Side-chain swaps in a minibinder against a response regulator receiver domain

The target is a response regulator receiver domain-containing protein from Cytophagales.

Target sequence: MNEANTVIYMADDDADDRYFMRLSLQHVYSSVTIVEAMDGPELLALLGNWSQTPKAQPIQVILLDMNMPKLNGLETLRALKANPLLRHIPAVILSTDAQPAQIAIAYQTGASQYLEKPVSYSGLDQIAQTIRSYYIANRID

Starting binder sequence: PLELARRAARRRGPGFTPEEVLGFADDYYGFRMAVRKRLRRVPKGSPEAARLAREYEALSAELKALRRELAQ

Here is the predicted structure of the unmutated complex.
Amino acid sequence: MNEANTVIYMADDDADDRYFMRLSLQHVYSSVTIVEAMDGPELLALLGNWSQTPKAQPIQVILLDMNMPKLNGLETLRALKANPLLRHIPAVILSTDAQPAQIAIAYQTGASQYLEKPVSYSGLDQIAQTIRSYYIANRID
Amino acid sequence: PLELARRAARRRGPGFTPEEVLGFADDYYGFRMAVRKRLRRVPKGSPEAARLAREYEALSAELKALRRELAQ
């Protein structure tokens, strides 16, 4: 019974940001499976597929970049929270914008956390540790 | 910013501490983010946009090399 694979979904249009975040997450939790999307519509399509797969592995968290083409992070978050099959999944917004009004809107829309994108490699590892601590490690309410 | 990254890359040979290599990785990451910010401000398709995009890719490549060093 050692099916310890943790599943995370991540949407970000910058392929290198996805690459570095994936590697940082894998560094702090080596058995994580990361499903990547380059925009909101692709993320929603992948999640739609997941929601219709019998006995699919639970999704621990969705990491959602704020600035994406077609459907930005807030619009994507709203779609996630409007869907009864998906709204239970924690969603974390990652953004270069730390304006209080933007943060407040994200939480009002249903974000579990709003994290500022780091400007250093060490900061990226700290984000990965935060994700591991809050959403990957088994926590008892 | 690229000249600092090149100096850091040249210093990666034997004798660098993990703390020094991490410092180089932090610098490259920061330079990469600054280049992307500038790239967003210039006209799409301009010669400056093309140059900044190549700079972004080069910094990402150096950061990938530094990351391998940090993992081992």
């Amino acid at each position: 019974m050692n099916e310890a694979n943790t599943v995370i979904y991540m949407a970000d249009d910058d392929a290198d940001d996805r690459y570095f975040m994936r590697l940082s997450l894998q560094h702090v939790y080596s058995s994580v499976t990361i499903v990547e999307a380059m925009d909101g519509p692709e993320l929603l399509a992948l999640l739609g597929n997941w929601s219709q797969t019998p006995k699919a592995q639970p999704i621990q968290v969705i990491l959602l970049d704020m600035n994406m083409p077609k459907l930005n992070g807030l619009e994507t978050l709203r779609a996630l929270k409007a869907n009864p099959l998906l709204r239970h999944i924690p969603a974390v917004i990652l953004s270069t914008d730390a304006q209080p009004a933007q943060i407040a809107i994200a939480y009002q829309t249903g974000a579990s956390q709003y994290l500022e994108k780091p400007v250093s490699y060490s900061g990226l590892d700290q984000i990965a540790q935060t994700i591991r601590s809050y959403y990957i490690a088994n926590r008892i309410d | 910013p690229l000249e600092l990254a090149r100096r850091a890359a040249r210093r990666r040979g034997p004798g660098f501490t993990p703390e020094e290599v991490l410092g180089f990785a932090d610098d490259y990451y920061g330079f990469r983010m600054a280049v992307r910010k500038r790239l967003r401000r210039v006209p799409k398709g301009s010669p400056e946009a093309a140059r900044l995009a190549r700079e972004y890719e080069a910094l990402s490549a150096e950061l990938k090399a530094l990351r391998r060093e940090l993992a081992q």

All structures and outcomes here come from computational prediction, and none is measured.

1. The first variant changes binder aspartate 26 to threonine and tyrosine 29 to glycine in the second helix, and serine 60 to methionine in the third. Asp26 hydrogen-bonds to target Tyr121 and Ser122, Tyr29 lies against target Val119, Ser120, Tyr121 and Leu124, and Ser60 hydrogen-bonds to target Asp16. According to the prediction, the swaps make the binder far worse at holding the target. No reliable binding arrangement emerges. Removing the Tyr29 ring is a plausible cause, though the three swaps cannot be separated.

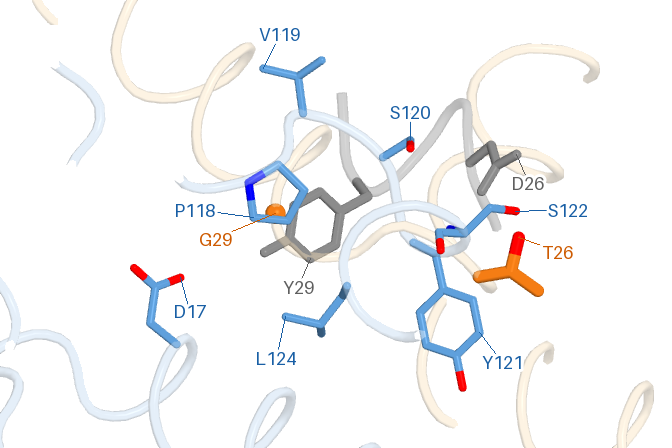
Tyrosine 29 to glycine and aspartate 26 to threonine, laid onto the earlier pose near target Val119, Tyr121 and Ser122, with old side chains gray, new ones orange and target residues blue. Only one of the repeated predictions is pictured each time, with dashes for its possible hydrogen bonds; the text counts only contacts that most of the models share.

2. Arginine 32 to phenylalanine and arginine 36 to lysine, in the second helix, accompany leucine 63 to lysine in the third. Arg32 forms a salt bridge with target Asp17, Arg36 with Asp14 and Asp17, and Leu63 rests on target Phe20. This variant is predicted to be a much weaker binder than the starting design. Its position on the target is uncertain. Losing a charge beside the aspartates and adding one beside a hydrophobic ring could both contribute.

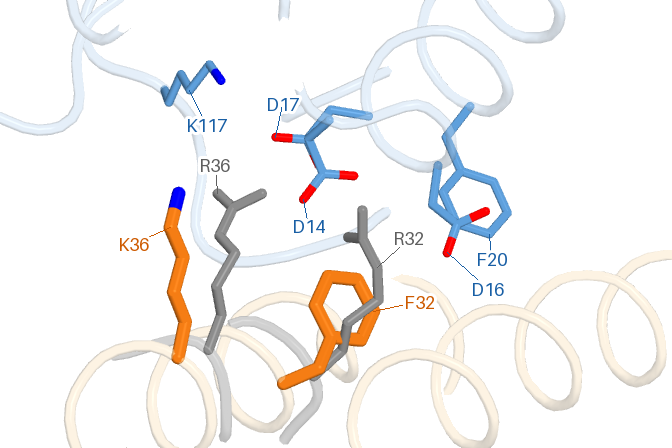
Arginine 36 to lysine and arginine 32 to phenylalanine, laid onto the earlier pose near target Asp14, Asp17 and Phe20.

3. This variant combines aspartate 26 to leucine, arginine 36 to histidine and, in the third helix, tyrosine 56 to phenylalanine. Asp26 binds the target around Ser122, while Arg36 and Tyr56 both engage target Asp14. The modelled result is a loss in affinity. The binder shifts: Leu26 meets target Phe20 and Tyr121, His36 meets Thr96, and Phe56 only grazes Asp14. The new hydrophobic contacts apparently fail to repay the lost polar bonds.

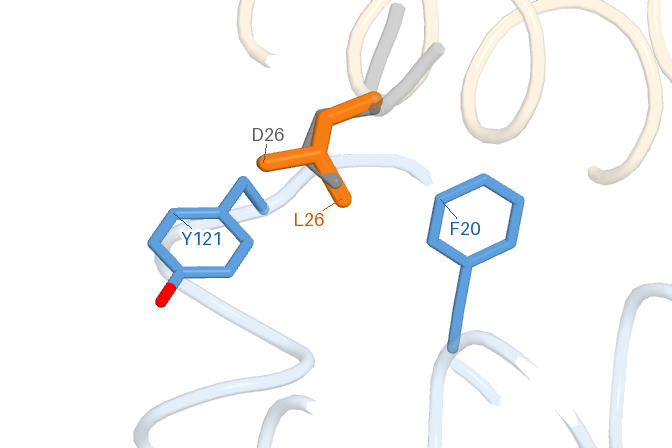
Aspartate 26 to leucine beside target Phe20 and Tyr121, with the old binder laid onto the new pose.

4. Arginine 6 to glutamate, in the first helix, joins aspartate 26 to glycine and tyrosine 28 to proline in the second. Of these, only Asp26 touches the target steadily, from Ser120 to Ser122. Much weaker binding is computed, and the complex has no dependable geometry. Glycine and proline both tend to destabilize helices, so the damage may extend to the binder's own fold.

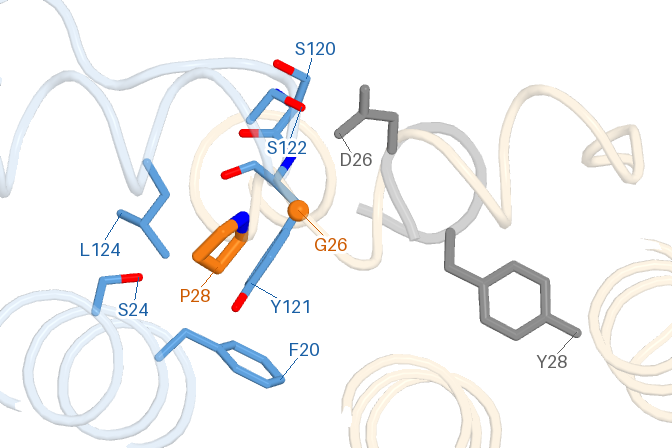
Aspartate 26 to glycine and tyrosine 28 to proline, laid onto the earlier pose near target Ser120, Tyr121 and Ser122.

5. The swaps are arginine 32 to lysine, arginine 36 to histidine and leucine 63 to tyrosine. The arginines pair with the target's aspartates, and Leu63 touches its Phe20. The predicted consequence for complex formation is a large loss. The model cannot place the binder with confidence. Histidine is mostly uncharged at neutral pH and may serve the aspartates poorly, but its share of the loss is unknown.

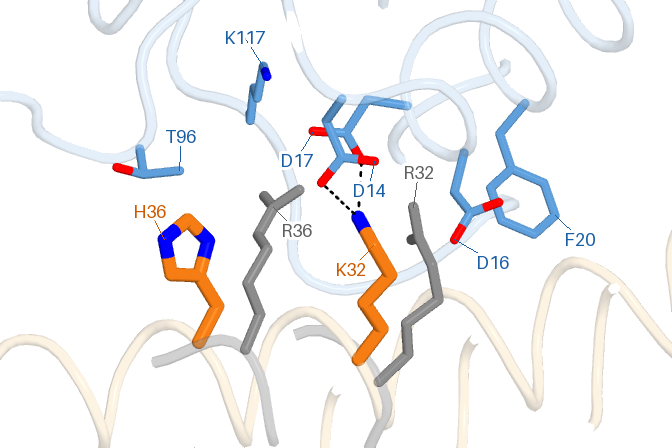
Arginine 32 to lysine and arginine 36 to histidine near target Asp14, Asp17 and Phe20.

6. The third helix takes lysine 64 to arginine, arginine 67 to lysine and leucine 70 to methionine. Lys64 pairs with target Asp16 and touches Tyr19 and Phe20, Arg67 lies along target Leu23 and Tyr121, and Leu70 also meets Tyr121. The prediction is that these swaps make the binder worse at holding the target. Arg64 and Lys67 keep the old partners, and Lys67 adds a hydrogen bond to Tyr121, but Met70 has no lasting contact. That loss may matter, as may the approach of binder Glu57 to the similarly charged Asp16.

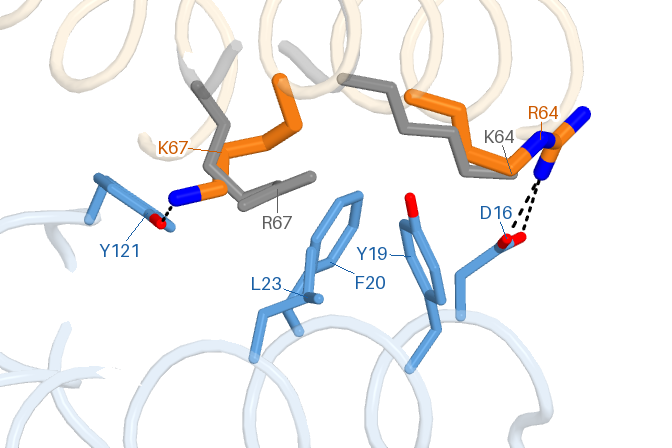
Arginine 67 to lysine and lysine 64 to arginine near target Asp16, Leu23 and Tyr121.

7. Methionine 33 to isoleucine alters a second-helix residue that only brushes target Asp17 and Pro118. In predicted binding, the variant is about the same as the starting design. Ile33 brushes Pro118 and Val119. With so little surface engaged, one hydrophobic side chain seems to serve as well as the other.

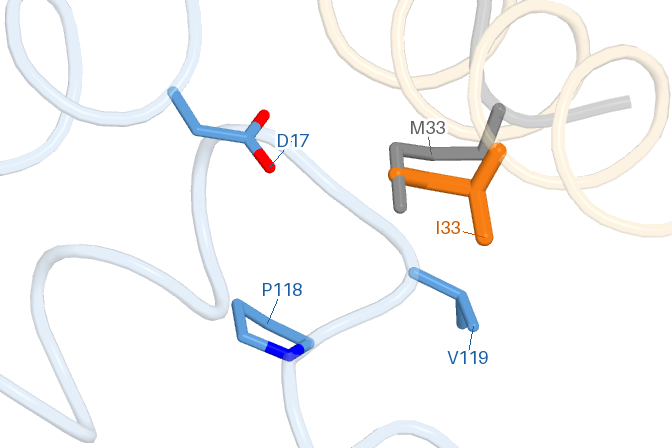
Methionine 33 to isoleucine near target Asp17, Pro118 and Val119.

8. Tyrosine 56 to asparagine replaces the binder residue that hydrogen-bonds to target Asp14. The model returns a loss in affinity and no trustworthy placement. Asparagine can donate a hydrogen bond, but it is probably too short to put that donor where the tyrosine hydroxyl sits.

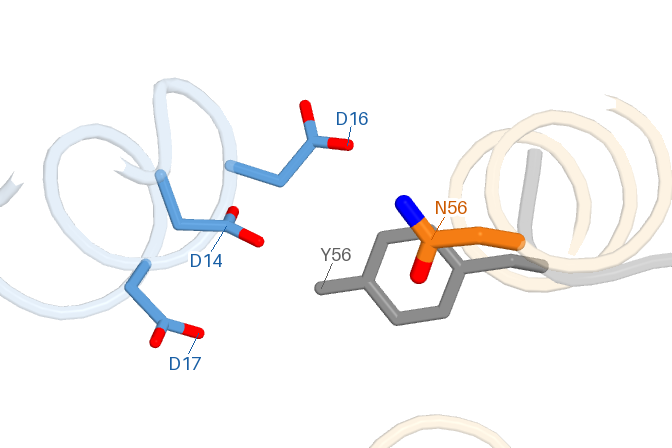
Tyrosine 56 to asparagine near target Asp14, Asp16 and Asp17.

9. Arginine 36 to phenylalanine comes with leucine 63 to glutamine and leucine 70 to methionine. Arg36 pairs with target Asp14 and Asp17, and the leucines touch target Phe20 and Tyr121, respectively. Computed binding is far weaker, with the arrangement of the complex unresolved. An uncharged ring cannot replace the salt bridges, although either leucine swap may add to the loss.

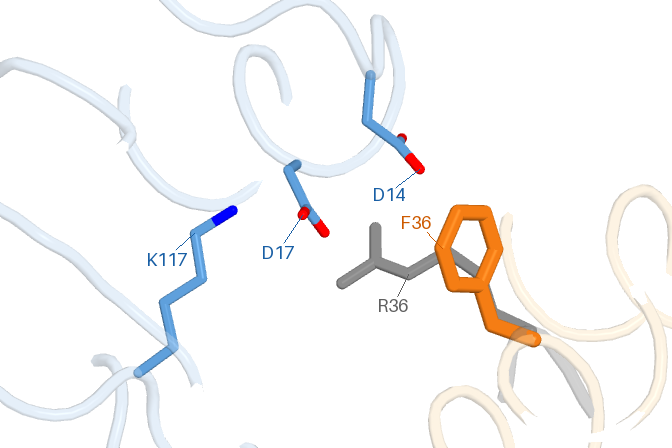
Arginine 36 to phenylalanine, laid onto the earlier pose near target Asp14, Asp17 and Lys117.

10. Arginine 36 to lysine is now made alone. Arg36 bridges target Asp14 and Asp17 while lying close to the positively charged target Lys117. The predicted effect on complex formation is a gain, and this variant becomes the best design so far. Lys36 keeps the salt bridges and fits against Asp14, though Lys117 remains near. Binder Lys37 now meets target Thr96, and binder Ser60 settles against Asp16. A slimmer cation may fit this site better, which suggests that the loss in variant 2 involves its other swaps.

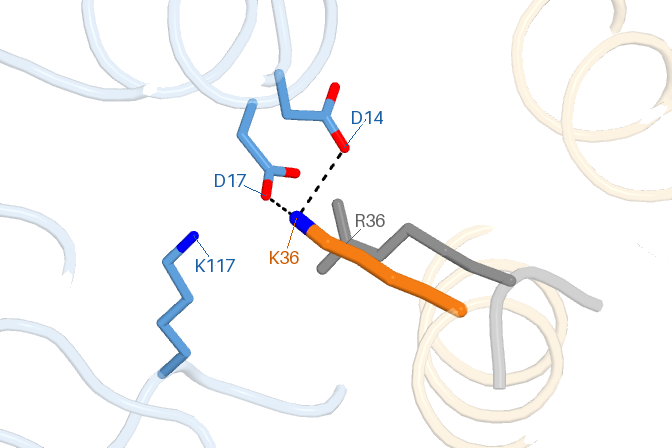
Arginine 36 to lysine beside target Asp14, Asp17 and Lys117.

11. With Lys36 carried forward, the swaps are tyrosine 29 to lysine, lysine 64 to arginine and arginine 67 to glutamate. Tyr29 contacts target Phe20, Pro118 through Tyr121, and Leu124; Lys64 pairs with target Asp16; Arg67 touches target Leu23 and Tyr121. According to the prediction, the binder becomes far worse at holding the target. No convincing complex forms in the model. A charge may be unwelcome in the largely hydrophobic surroundings of Tyr29, and the charge reversal at 67 is another candidate.

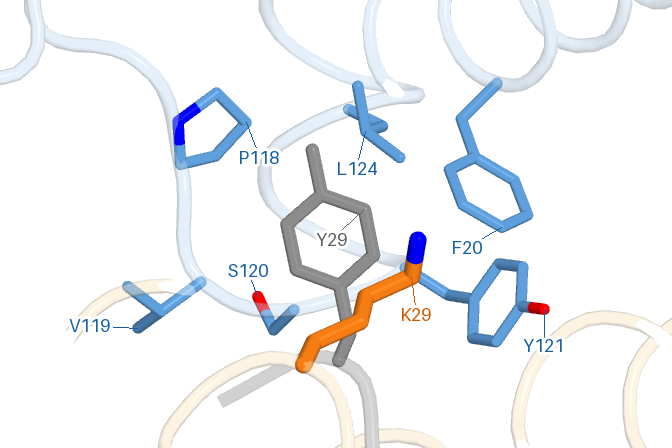
Tyrosine 29 to lysine near target Phe20, Val119, Tyr121 and Leu124.

12. Arginine 40 to glutamine, in the second helix, accompanies tyrosine 56 to arginine and leucine 63 to phenylalanine. Arg40 hydrogen-bonds to target Thr96 and Tyr56 to target Asp14, while Leu63 rests on target Phe20. The variant is predicted to be a much weaker binder than the best design so far. Gln40 keeps the bond to Thr96, Arg56 pairs with Asp14, and Phe63 meets Tyr19 and Phe20. These contacts do not explain the loss, but the binder also shifts, costing Ala25 and Asp26 contacts along target Ser120 to Ser122.

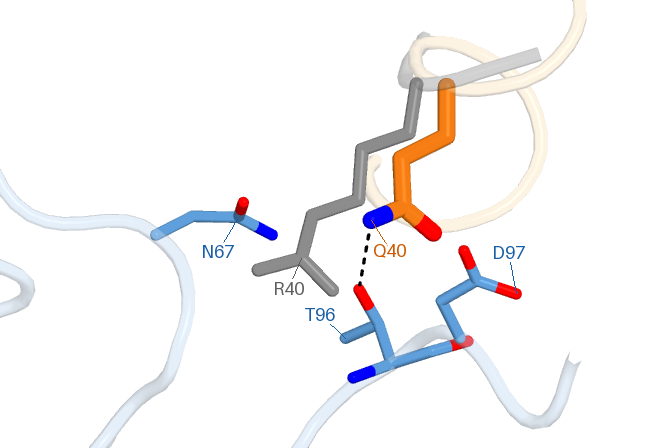
Arginine 40 to glutamine near target Asn67, Thr96 and Asp97, with the old binder laid onto the new pose.

13. Tyrosine 56 to phenylalanine removes only the hydroxyl from a side chain that lies against target Asp14 and hydrogen-bonds to it. The modelled outcome is a large loss in affinity. Phe56 scarcely reaches Asp14, and the binder shifts, separating its Ala25 from target Tyr121 and its Asp26 from target Ser120. The hydroxyl seems to help position the whole binder. Since the asparagine and arginine variants also lose, both the tyrosine's shape and its donor probably matter.

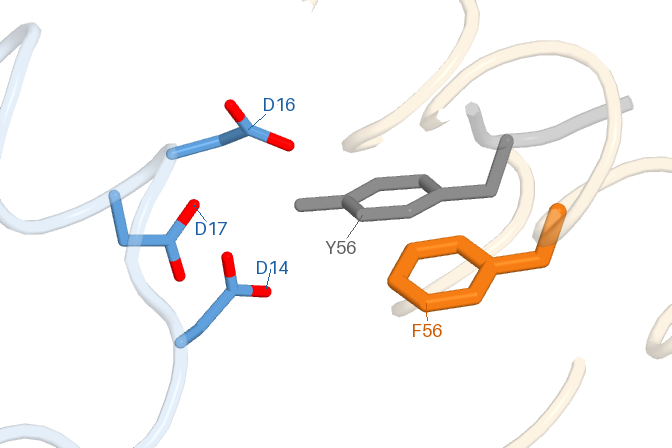
Tyrosine 56 to phenylalanine near target Asp14, Asp16 and Asp17.

14. Arginine 40 to valine replaces a long side chain that hydrogen-bonds to target Thr96. Weaker binding is computed. Val40 makes no persistent contact, and binder Leu22 loses touch with target Tyr121. Valine presumably lacks the reach and polarity to hold this edge of the interface.

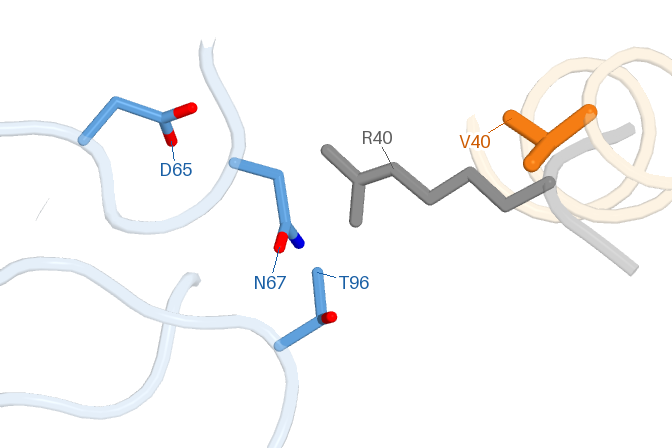
Arginine 40 to valine near target Asp65, Asn67 and Thr96.

15. This variant carries proline 1 to phenylalanine, tyrosine 29 to glycine and lysine 64 to glutamine. Pro1, at the binder's terminus, has no regular partner; Tyr29 lies among target Phe20, Val119, Tyr121 and Leu124; Lys64 pairs with target Asp16. The predicted consequence for the complex is a large loss, and the binder's placement is unreliable. Removing the ring at 29 is again a likely contributor, here confounded with the loss of the charge at 64.

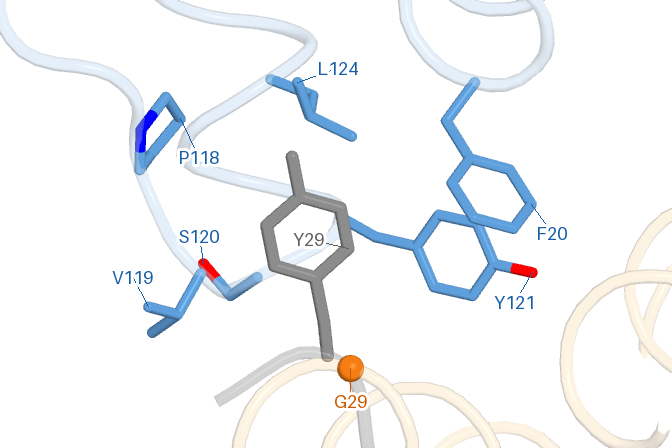
Tyrosine 29 to glycine near target Phe20, Val119, Tyr121 and Leu124.

16. Methionine 33 to isoleucine returns, now alongside Lys36. Met33 lightly touches target Asp17, Thr96, Lys117 and Pro118. The prediction leaves the binder no better or worse at holding the target, and methionine stays. Ile33 again skims Pro118 and Val119, consistent with a position that contributes little in this pose.

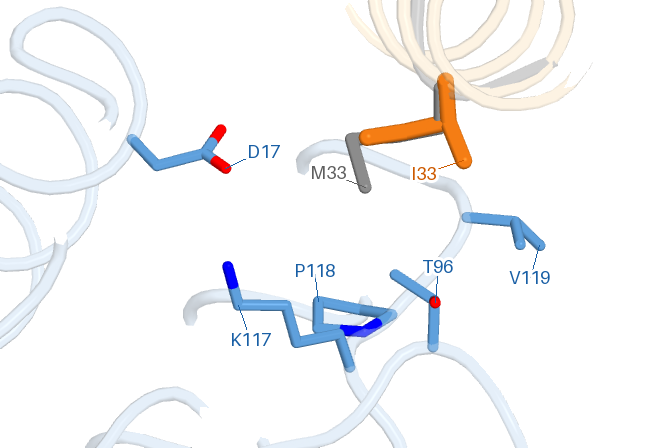
Methionine 33 to isoleucine near target Lys117, Pro118 and Val119.

17. Arginine 67 to histidine changes a binder residue that lies along target Leu23 and Tyr121 and hydrogen-bonds to the latter. In predicted binding, this variant is little different from the best design so far, which keeps its arginine. His67 preserves those interactions, while binder Met33 gains contact with target Lys117 and binder Leu22 loses Tyr121. In this pose, position 67 apparently needs no full positive charge.

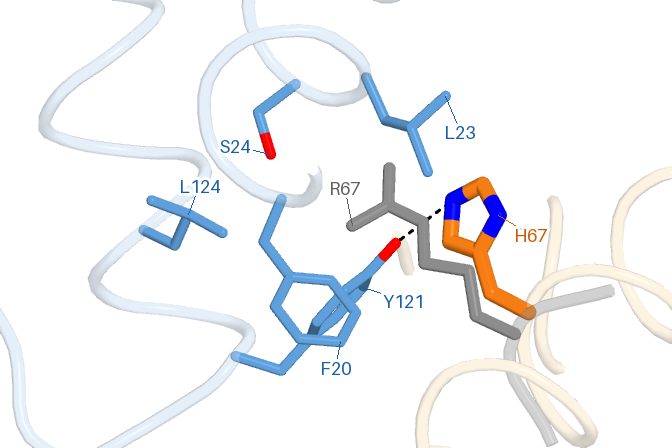
Arginine 67 to histidine beside target Leu23 and Tyr121.

18. Threonine 17 to serine, in a loop, accompanies aspartate 26 to tryptophan and, in the third helix, arginine 51 to glutamate. Thr17 and Arg51 have no steady target partners, while Asp26 touches target Ser120 and hydrogen-bonds to Tyr121 and Ser122. The model gives a large gain in affinity, and the variant becomes the best design so far. Ser17 and Glu51 stay clear of the target, but Trp26 lies against its Phe20, Leu23, Tyr121 and Leu124. The binder shifts, bringing its Ala25 onto Phe20, its Tyr29 into a hydrogen bond with the Pro118 backbone and its Arg32 into a salt bridge with Asp14. Burial of the large indole ring is the likeliest explanation, although no variant isolates it.

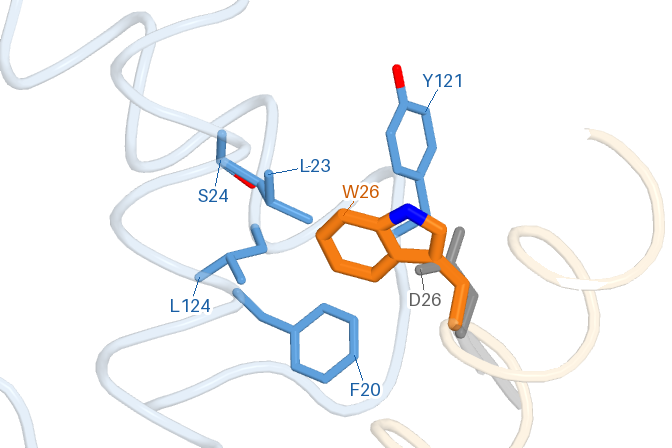
Aspartate 26 to tryptophan among target Phe20, Leu23, Tyr121 and Leu124, with the old binder laid onto the new pose.

The best design overall is variant 18, carrying Ser17, Trp26, Lys36 and Glu51. It is predicted to bind far better than the starting design, through a confidently modelled interface.

Final binder sequence: PLELARRAARRRGPGFSPEEVLGFAWDYYGFRMAVKKRLRRVPKGSPEAAELAREYEALSAELKALRRELAQ

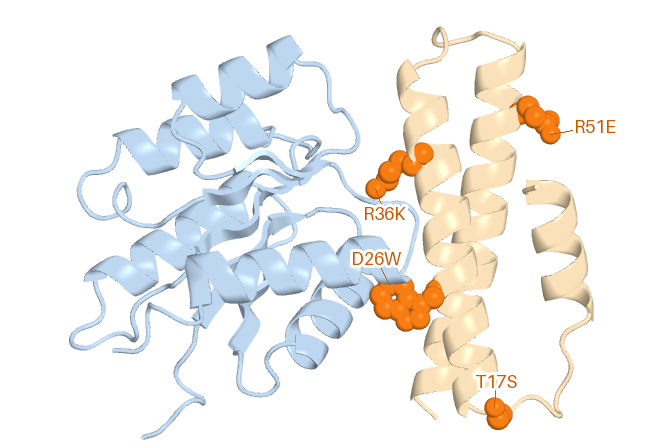
The final complex, with the target pale blue, the binder pale orange and the side chains that differ from the start shown as orange spheres.

The predictions favor a binder that covers two kinds of surface on this target. The hydrophobic patch of Phe20, Leu23, Tyr121 and Leu124 appears to suit large aromatics at binder positions 26 and 29, supported by Ala25 and Leu63 against Phe20. The acidic cluster of Asp14, Asp16 and Asp17 favors positive charges at 32 and 36, with lysine preferred to arginine at 36, and a tyrosine at 56 to hydrogen-bond to Asp14. At the edges of the final interface, binder Arg40 bonds to target Thr96, Lys37 pairs with Glu116, and Arg67 pairs with Asp16. Isoleucine at 33 and histidine at 67 are tolerated, though tested only before the final shift in pose.

The clearest predicted penalties come from removing the hydroxyl at 56, shortening that side chain, or putting valine at 40. On the less direct evidence of combined swaps, the predictions also disfavor glycine or proline in the second helix, uncharged residues at 36, and replacement of Tyr29 or Leu63.